The target was an SbsA Ig-like domain-containing protein from Spirosoma telluris, possibly a single domain of the full protein. Its binding site combined strand residues with neighbouring loops and a helical position, offering exposed backbone, aromatic and aliphatic patches, and several positive charges.

Target sequence: MIGMAPFENGAQSVSTSTSVVTLRFSQKMDTRYYSFGKGPLGIESMARVKRLLGFSEDAKSFSFELEVKPNQRCQLMIGSSFRNENGDRLKPYLIDFKTID

The binder was a nanobody, numbered here sequentially along its chain, with this starting sequence: QVQLVESGGGPVEAGGSLRLSCAASGRTRSILSMAWFRQAPGKEREFLSVLLWRADGTSIADSVKGRFTMSRDPAKITVYLQMNGLKPEDTAVYYCAATDLVILSPGSQPEEYNDWGQGTQVTVSS

Modelled complex:
């Protein structure tokens, strides 16, 4: 896991018009495995995954649609089901941000 | 804390159809994905299909693609497995499962599911 777009993790002013998030990985991923879960603040703070757009053709990125409410702290755990083509599991990654609108 | 109850199994002749149902009750607010698995005697549980509960999306195993379809009831916490063109090799106990993860992986594993039903037997005669 090397990054995400269109905002940086920890952002405090994410617009509710943001709809597509893309995760970037340092290696080719096994496209058969992916999961998302709640963060430490529980299900009420979990960013809603509206639609899964899937892996890029080179299997180095994964995109999904979010639906978020205004002025809320949002979390989404990128789960350990993600793994590279060698079966090495992704270290769990917590997306944590706040919306403004 | 989630109770899952499967129904709709039973004997059926090869080429026939069945529709399985799985009703969820209890603390269902935590459910984010629901799935069907099956287990034939002496074999491990096999993933069949998964459906996202609060989003659009389903996934189905290649072994049953084109014959099995997963759907849900928009009015209640119930999912279905429509099974067409049944073959004797489809004989198994069919299980419903639920998880608090967003999963649409065609390779999803039983360990990813928190709650399981007791199963319903499907027996396909030749």
């Amino acid at each position: 896991m090397i990054g995400m777009a269109p905002f940086e993790n920890g952002a405090q002013s994410v617009s509710t018009s943001t709809s597509v998030v893309t995760l970037r990985f340092s290696q080719k991923m096994d496209t058969r495995y992916y999961s998302f879960g709640k963060g430490p603040l529980g299900i009420e703070s979990m960013a809603r995954v509206k639609r899964l757009l899937g892996f890029s053709e080179d299997a180095k990125s994964f995109s999904f649609e979010l639906e978020v409410k205004p002025n809320q702290r949002c979390q989404l755990m990128i789960g350990s089901s993600f793994r590279n083509e060698n079966g090495d599991r992704l270290k769990p990654y917590l997306i944590d941000f706040k919306t403004i609108d | 804390q989630v109770q899952l109850v499967e129904s709709g199994g039973g004997p059926v002749e090869a080429g026939g159809s069945l529709r399985l149902s799985c009703a969820a009750s209890g603390r269902t607010r935590s459910i984010l994905s629901m799935a069907w698995f099956r287990q034939a005697p002496g074999k491990e549980r096999e993933f069949l299909s998964v459906l996202l509960w609060r989003a659009d999306g389903t996934s189905i195993a290649d072994s049953v693609k084109g014959r099995f379809t997963m759907s849900r009831d928009p009015a209640k916490i119930t999912v279905y497995l429509q099974m067409n063109g049944l073959k004797p090799e489809d004989t198994a106990v069919y299980y419903c499962a639920a998880t608090d993860l967003v999963i649409l992986s065609p390779g999803s594993q039983p360990e990813e599911y928190n709650d399981w039903g007791q199963g319903t037997q499907v027996t396909v005669s030749s």

All structures and binding outcomes below were computed, and none was measured. Each variant was compared with the template, the best design up to that point.

In the starting model, the binder's CDR3 lay along the target's Tyr34, Ser35 and Phe36. CDR2 met the stretch from Arg48 to Leu52, and CDR1 rested on Ile43 and Met46.

The first variant, L32F+L101V, was predicted to impair binding. In the template, CDR1 Leu32 packed against target Ile43 and Met46, and CDR3 Leu101 against target Ser35. Enlarging one leucine while shortening the other may have spoiled the fit, but the variant could not be placed reliably on the target.

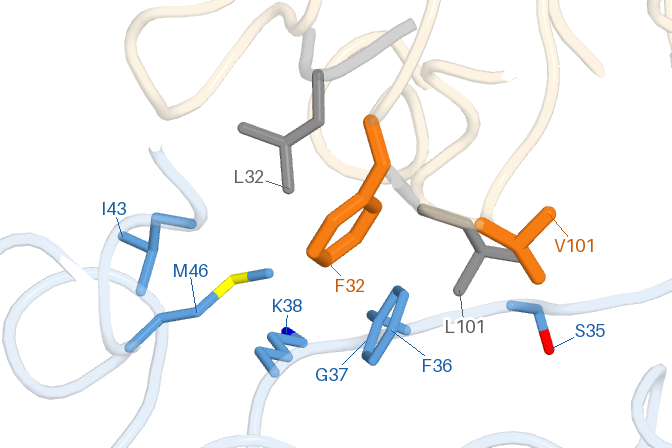
L32F+L101V near target Ser35, Ile43 and Met46, with old side chains in gray, new ones in orange and target residues in blue. Throughout, dashed lines are the polar contacts of just the one model drawn; only those that persist from model to model count as bonds in the text.

With A55S+L104Y, computed binding went down. CDR2 Ala55 had rested against target Lys50, while CDR3 Leu104 packed on target Tyr34 and Leu52. Both substitutions brought hydroxyl groups to packing positions, and tyrosine added bulk, though the uncertain model did not show which mattered.

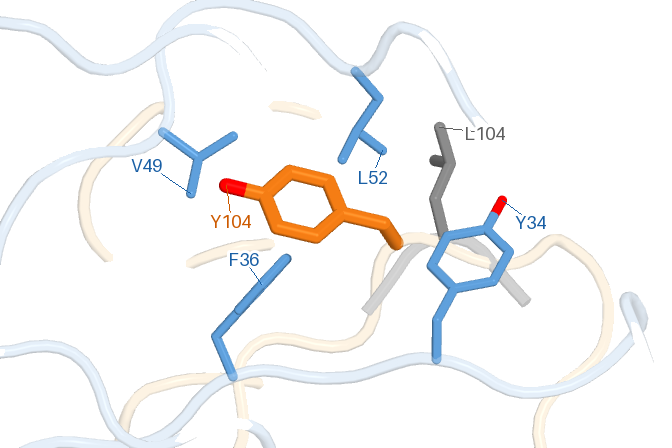
L104Y beside target Tyr34, Phe36, Val49 and Leu52.

R54L+D100N was predicted to be deleterious. CDR2 Arg54 had hydrogen-bonded to target Arg48 through its backbone, which leucine could in principle also do. CDR3 Asp100 had formed a salt bridge with target Lys38, which neutral asparagine cannot. The missing charge was a plausible cause, but no dependable complex emerged to support it.

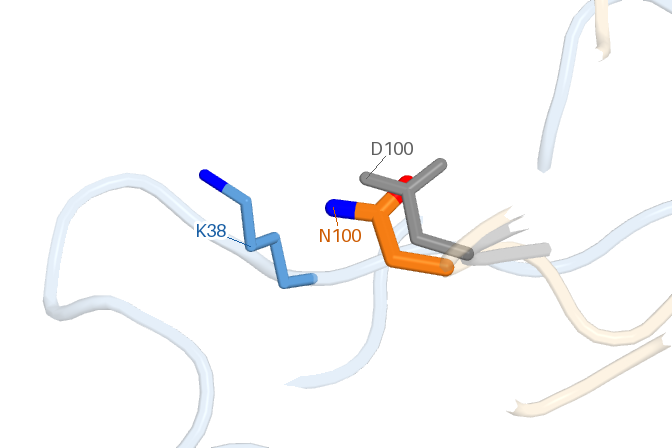
D100N next to target Lys38.

L32T alone weakened the modelled interaction and left the binding mode unresolved. Threonine is shorter and more polar than leucine, so it probably covered target Ile43 and Met46 poorly. This result tied a predicted loss to binder position 32 itself.

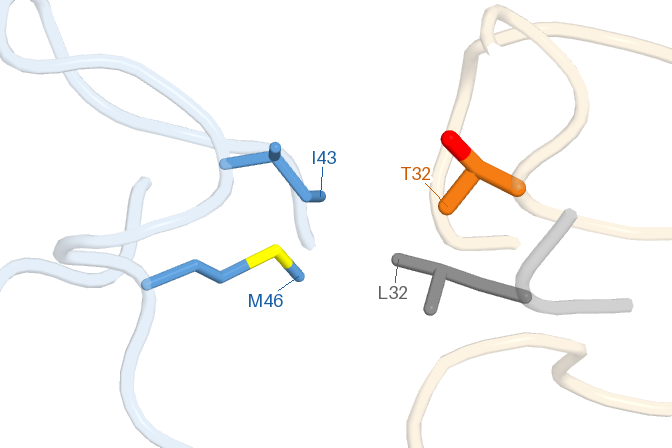
L32T facing target Ile43 and Met46.

R54N+V102P+S105R brought a large predicted loss, with no trustworthy placement. In CDR3, Val102 had paired backbone to backbone with target Phe36 and packed on Phe36 and Val49, while Ser105 hydrogen-bonded to the backbone of target Arg32 and Tyr34. Proline lacks the amide hydrogen used in such pairing, and arginine would put a long cation near Arg32. Either could have hurt, as could replacing the binder's Arg54.

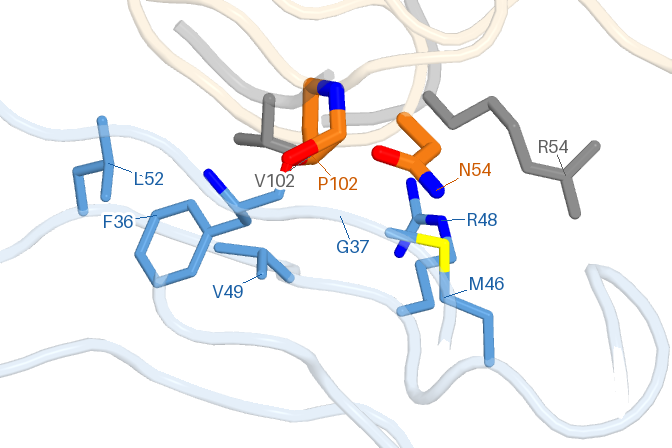
V102P and R54N with target Phe36, Arg48 and Val49.

S30D+A55G was predicted to improve binding and became the template. In CDR1, Ser30 had made no lasting contact, and Asp30 only grazed target Lys38 and Ile43. Gly55 gave up alanine's packing on target Lys50 and lay loosely along that strand. Binder Ser105 traded its hydrogen bond to the backbone of target Tyr34 for packing on that residue, and the Asp100 bridge to target Lys38 disappeared. These contacts did not readily explain the gain.

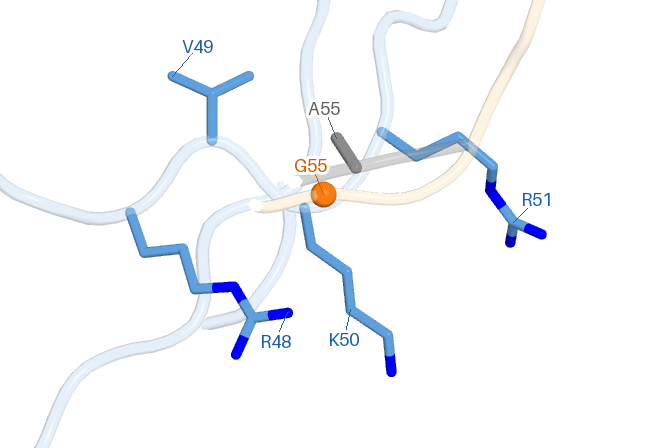
A55G alongside target Arg48, Val49 and Lys50.

Computed binding fell with G55N. Glycine had only skimmed target Arg48, Val49 and Lys50, and the asparagine variant had no well-defined position on the target. In this arrangement, the CDR2 loop may have needed glycine's small size or backbone freedom.

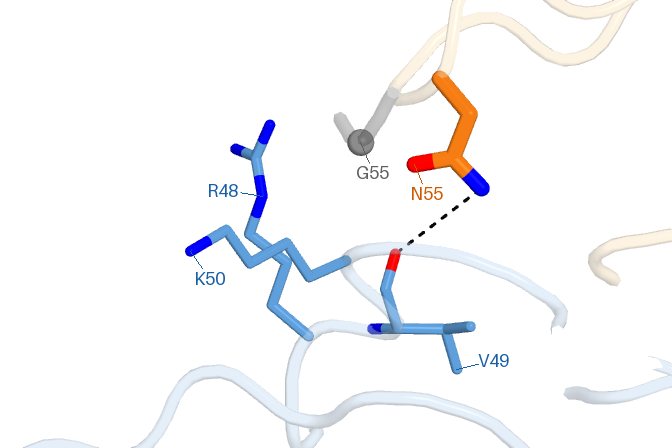
G55N by target Arg48, Val49 and Lys50.

L101T+S105V was predicted to impair binding severely, and its complex was too uncertain to read. Threonine shortened the side chain that had packed on target Ser35. Valine removed the hydroxyl with which binder Ser105 had bonded to the backbone of target Arg32. Both are branched close to the main chain and might have strained CDR3.

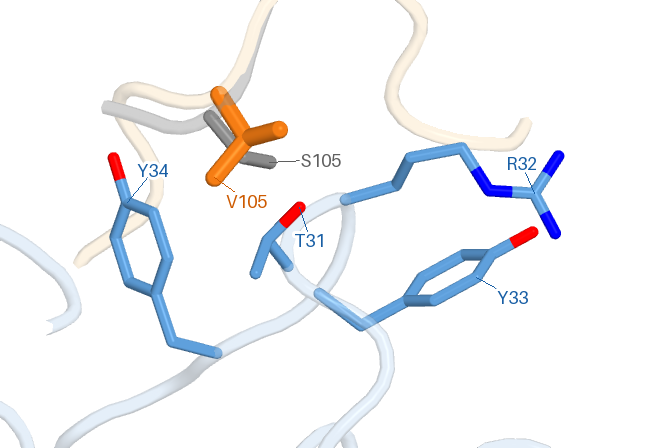
S105V among target Arg32, Tyr33 and Tyr34.

G55E gave a predicted loss. Unlike glycine, the glutamate packed on target Arg48, while binder Asp30 gained a salt bridge to target Lys38 and binder Arg54 packed on target Ile43. However, CDR2 Asp56 lost its backbone pairing with target Lys50, and Val102 left target Val49. The new contacts apparently did not repay the disturbance along that strand.

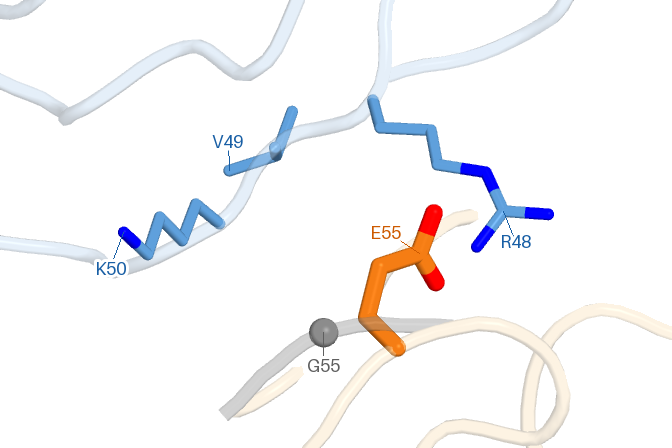
G55E against target Arg48, Val49 and Lys50.

The modelled interaction got much weaker with R29T+L32Y, for which no credible complex was found. CDR1 Arg29 had merely brushed target Ile43, whereas Leu32 had packed on Ile43 and Met46. A large ring with a polar tip may have suited that aliphatic patch badly, though R29T could have contributed.

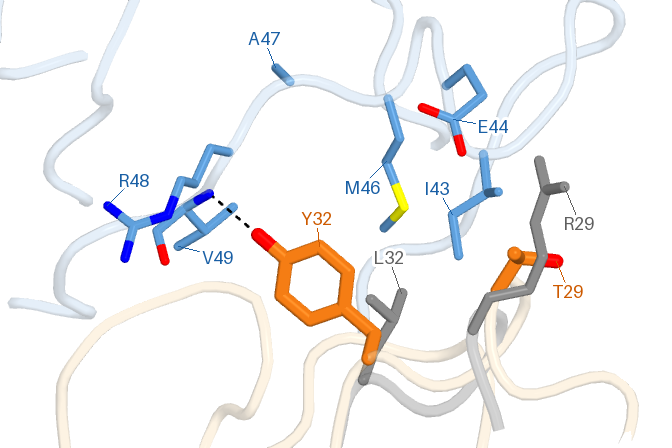
L32Y and R29T near target Ile43, Glu44 and Met46.

E112D was predicted to be neutral and was not kept. CDR3 Glu112 had hydrogen-bonded to target Ser81, which the shorter aspartate scarcely reached. That bond seemed to contribute little.

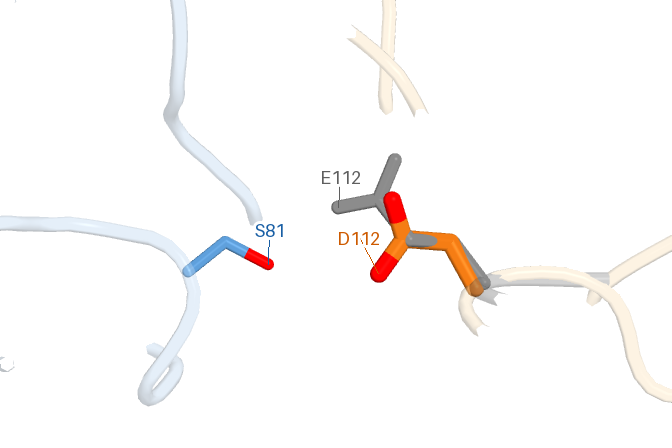
E112D opposite target Ser81.

For L32N+D100I, computed binding dropped sharply and the model gave no clear binding mode. Asparagine put a polar amide where leucine had covered target Ile43 and Met46. Isoleucine removed a negative charge near target Lys38, although Asp100 touched it only lightly in this template. Both were plausible chemical mismatches.

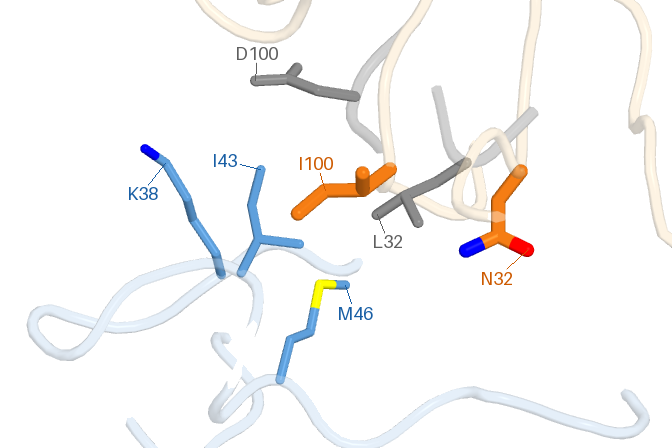
D100I and L32N with target Lys38, Ile43 and Met46.

L104G was predicted to be beneficial and was carried forward. Leucine had packed on target Tyr34 and Leu52 and bonded to Tyr34 through its backbone, whereas glycine made only glancing contact. Binder Ser105 also lost its bond to target Arg32 and its packing on Tyr34. In exchange, binder Asp30 formed a salt bridge with target Lys38, and binder Asp56 both packed on and bridged to target Lys50. Removing the side chain may have let the loops settle more favorably.

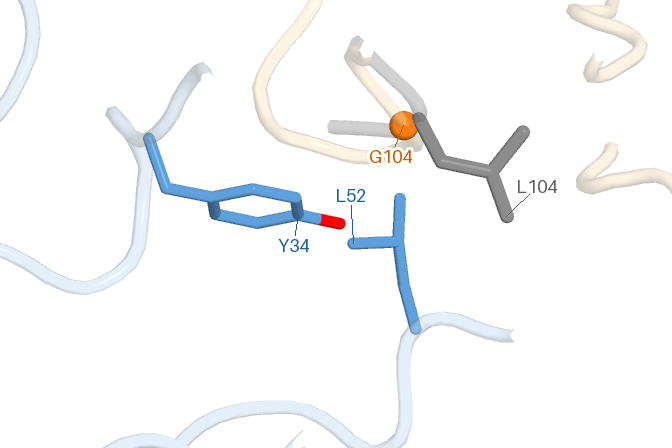
L104G beside target Tyr34 and Leu52.

D30S left computed binding about the same, so the template kept Asp30. Restoring serine removed the salt bridge to target Lys38 and put no steady contact in its place. The bridge therefore seemed dispensable, hinting that A55G had mattered more in the earlier pair, although the template had since changed.

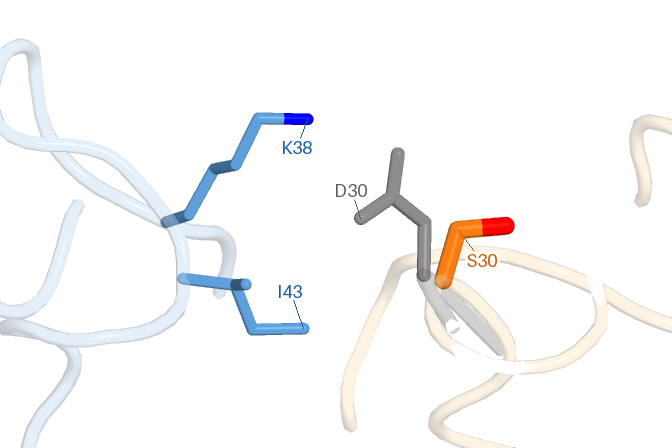
D30S near target Lys38 and Ile43.

G107D was predicted to be strongly deleterious. CDR3 Gly107 had lain lightly against target Arg32, Tyr33 and Tyr34, and aspartate only grazed the first two, forming no salt bridge with the arginine. Binder Asp56 lost its packing and bridge with target Lys50, and Leu101 came off target Ser35. In this setting, the added side chain seemed to unsettle the interface without finding a partner.

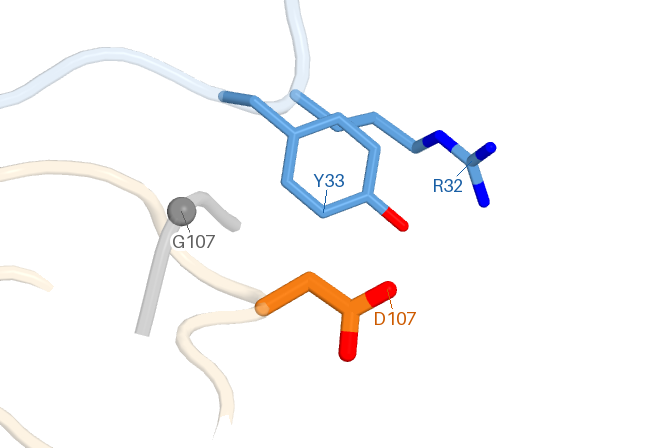
G107D near target Arg32 and Tyr33, with the old binder laid onto the new pose.

G55A weakened the modelled interaction. The restored methyl group packed on target Lys50, but neighbouring Asp56 lost its own packing and salt bridge there, and binder Ser105 lost its backbone bond to target Tyr34. In this template, Ala55 and Asp56 may have competed for the lysine.

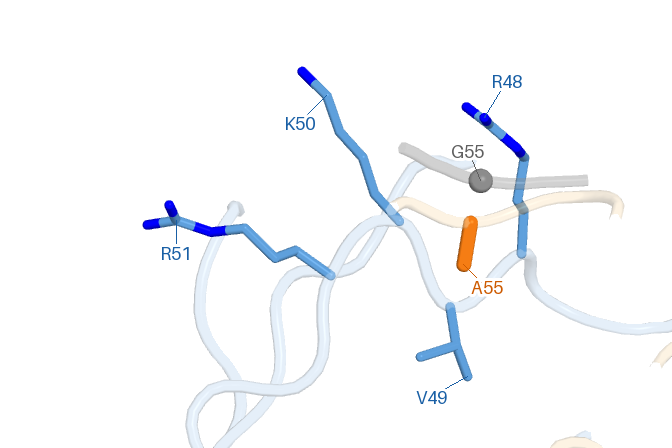
G55A along target Arg48, Val49 and Lys50.

R29F+G55A+G107D produced a large predicted gain and became the template. The binder shifted on the target. Arg29 had by then formed a salt bridge with target Glu44, whereas Phe29 made no lasting contact, and Ala55 only brushed target Val49 and Lys50. Asp107 now hydrogen-bonded to and packed on target Tyr33.

Elsewhere, Gly104 paired backbone to backbone with target Tyr34, binder Leu52 packed on that tyrosine, and Asp100 regained its bridge to target Lys38. Asp30 lost its bridge to that lysine, Leu32 left target Ile43, and Asp56 lost its backbone pairing with target Lys50. Two of these substitutions had been predicted losses on their own, so the benefit evidently depended on context. Releasing Arg29 may have allowed the shift, but R29F was never tried alone.

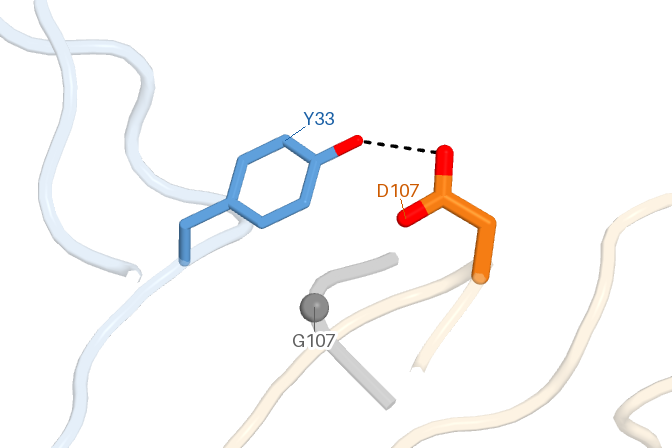
G107D at target Tyr33, with the old binder laid onto the new pose.

This last variant was the best overall, with a confidently modelled interface and far better predicted binding than the start. Its net changes were R29F+S30D+L104G+G107D, position 55 having returned to alanine.

Final sequence: QVQLVESGGGPVEAGGSLRLSCAASGRTFDILSMAWFRQAPGKEREFLSVLLWRADGTSIADSVKGRFTMSRDPAKITVYLQMNGLKPEDTAVYYCAATDLVIGSPDSQPEEYNDWGQGTQVTVSS

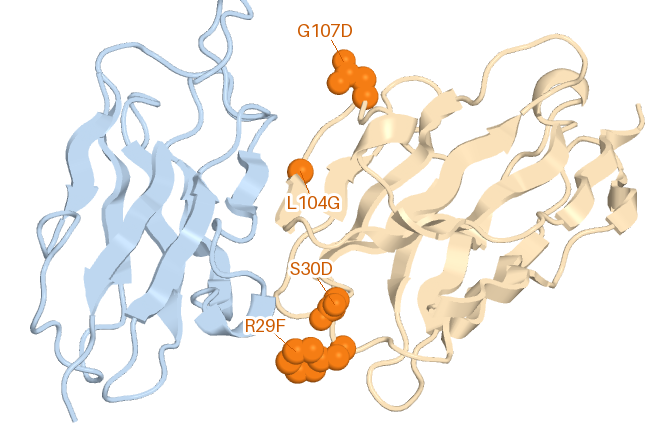
The final complex, with the target in pale blue, the binder in pale orange and side chains that differ from the start as orange spheres.

For this target, the predictions favored a CDR3 running along the exposed strand, with binder Val102 and Gly104 pairing with the backbone of target Phe36 and Tyr34. That arrangement suited a hydrophobic residue with a free amide at 102, glycine at 104, and Ile103 packed on target Ser35. At one end, binder Ser105, Pro106 and Asp107 gathered on target Tyr33, with the proline also against Arg32. At the other, the acidic Asp100 met target Lys38. In support, binder Leu32 covered target Met46, Asp30 rested on target Ile43, binder Leu52 packed on target Tyr34 and Leu52, and the backbone of Arg54 bonded to target Arg48.

The models argued against replacing Leu32 with polar or aromatic residues and against going larger than alanine at binder position 55. Every variant that altered Asp100, Leu101, Val102 or Ser105 was also a predicted loss, though always with accompanying substitutions. The side-chain bonds from binder positions 30 and 112 appeared expendable, while Asp107 was favored only in the shifted pose, together with Phe29 and Ala55.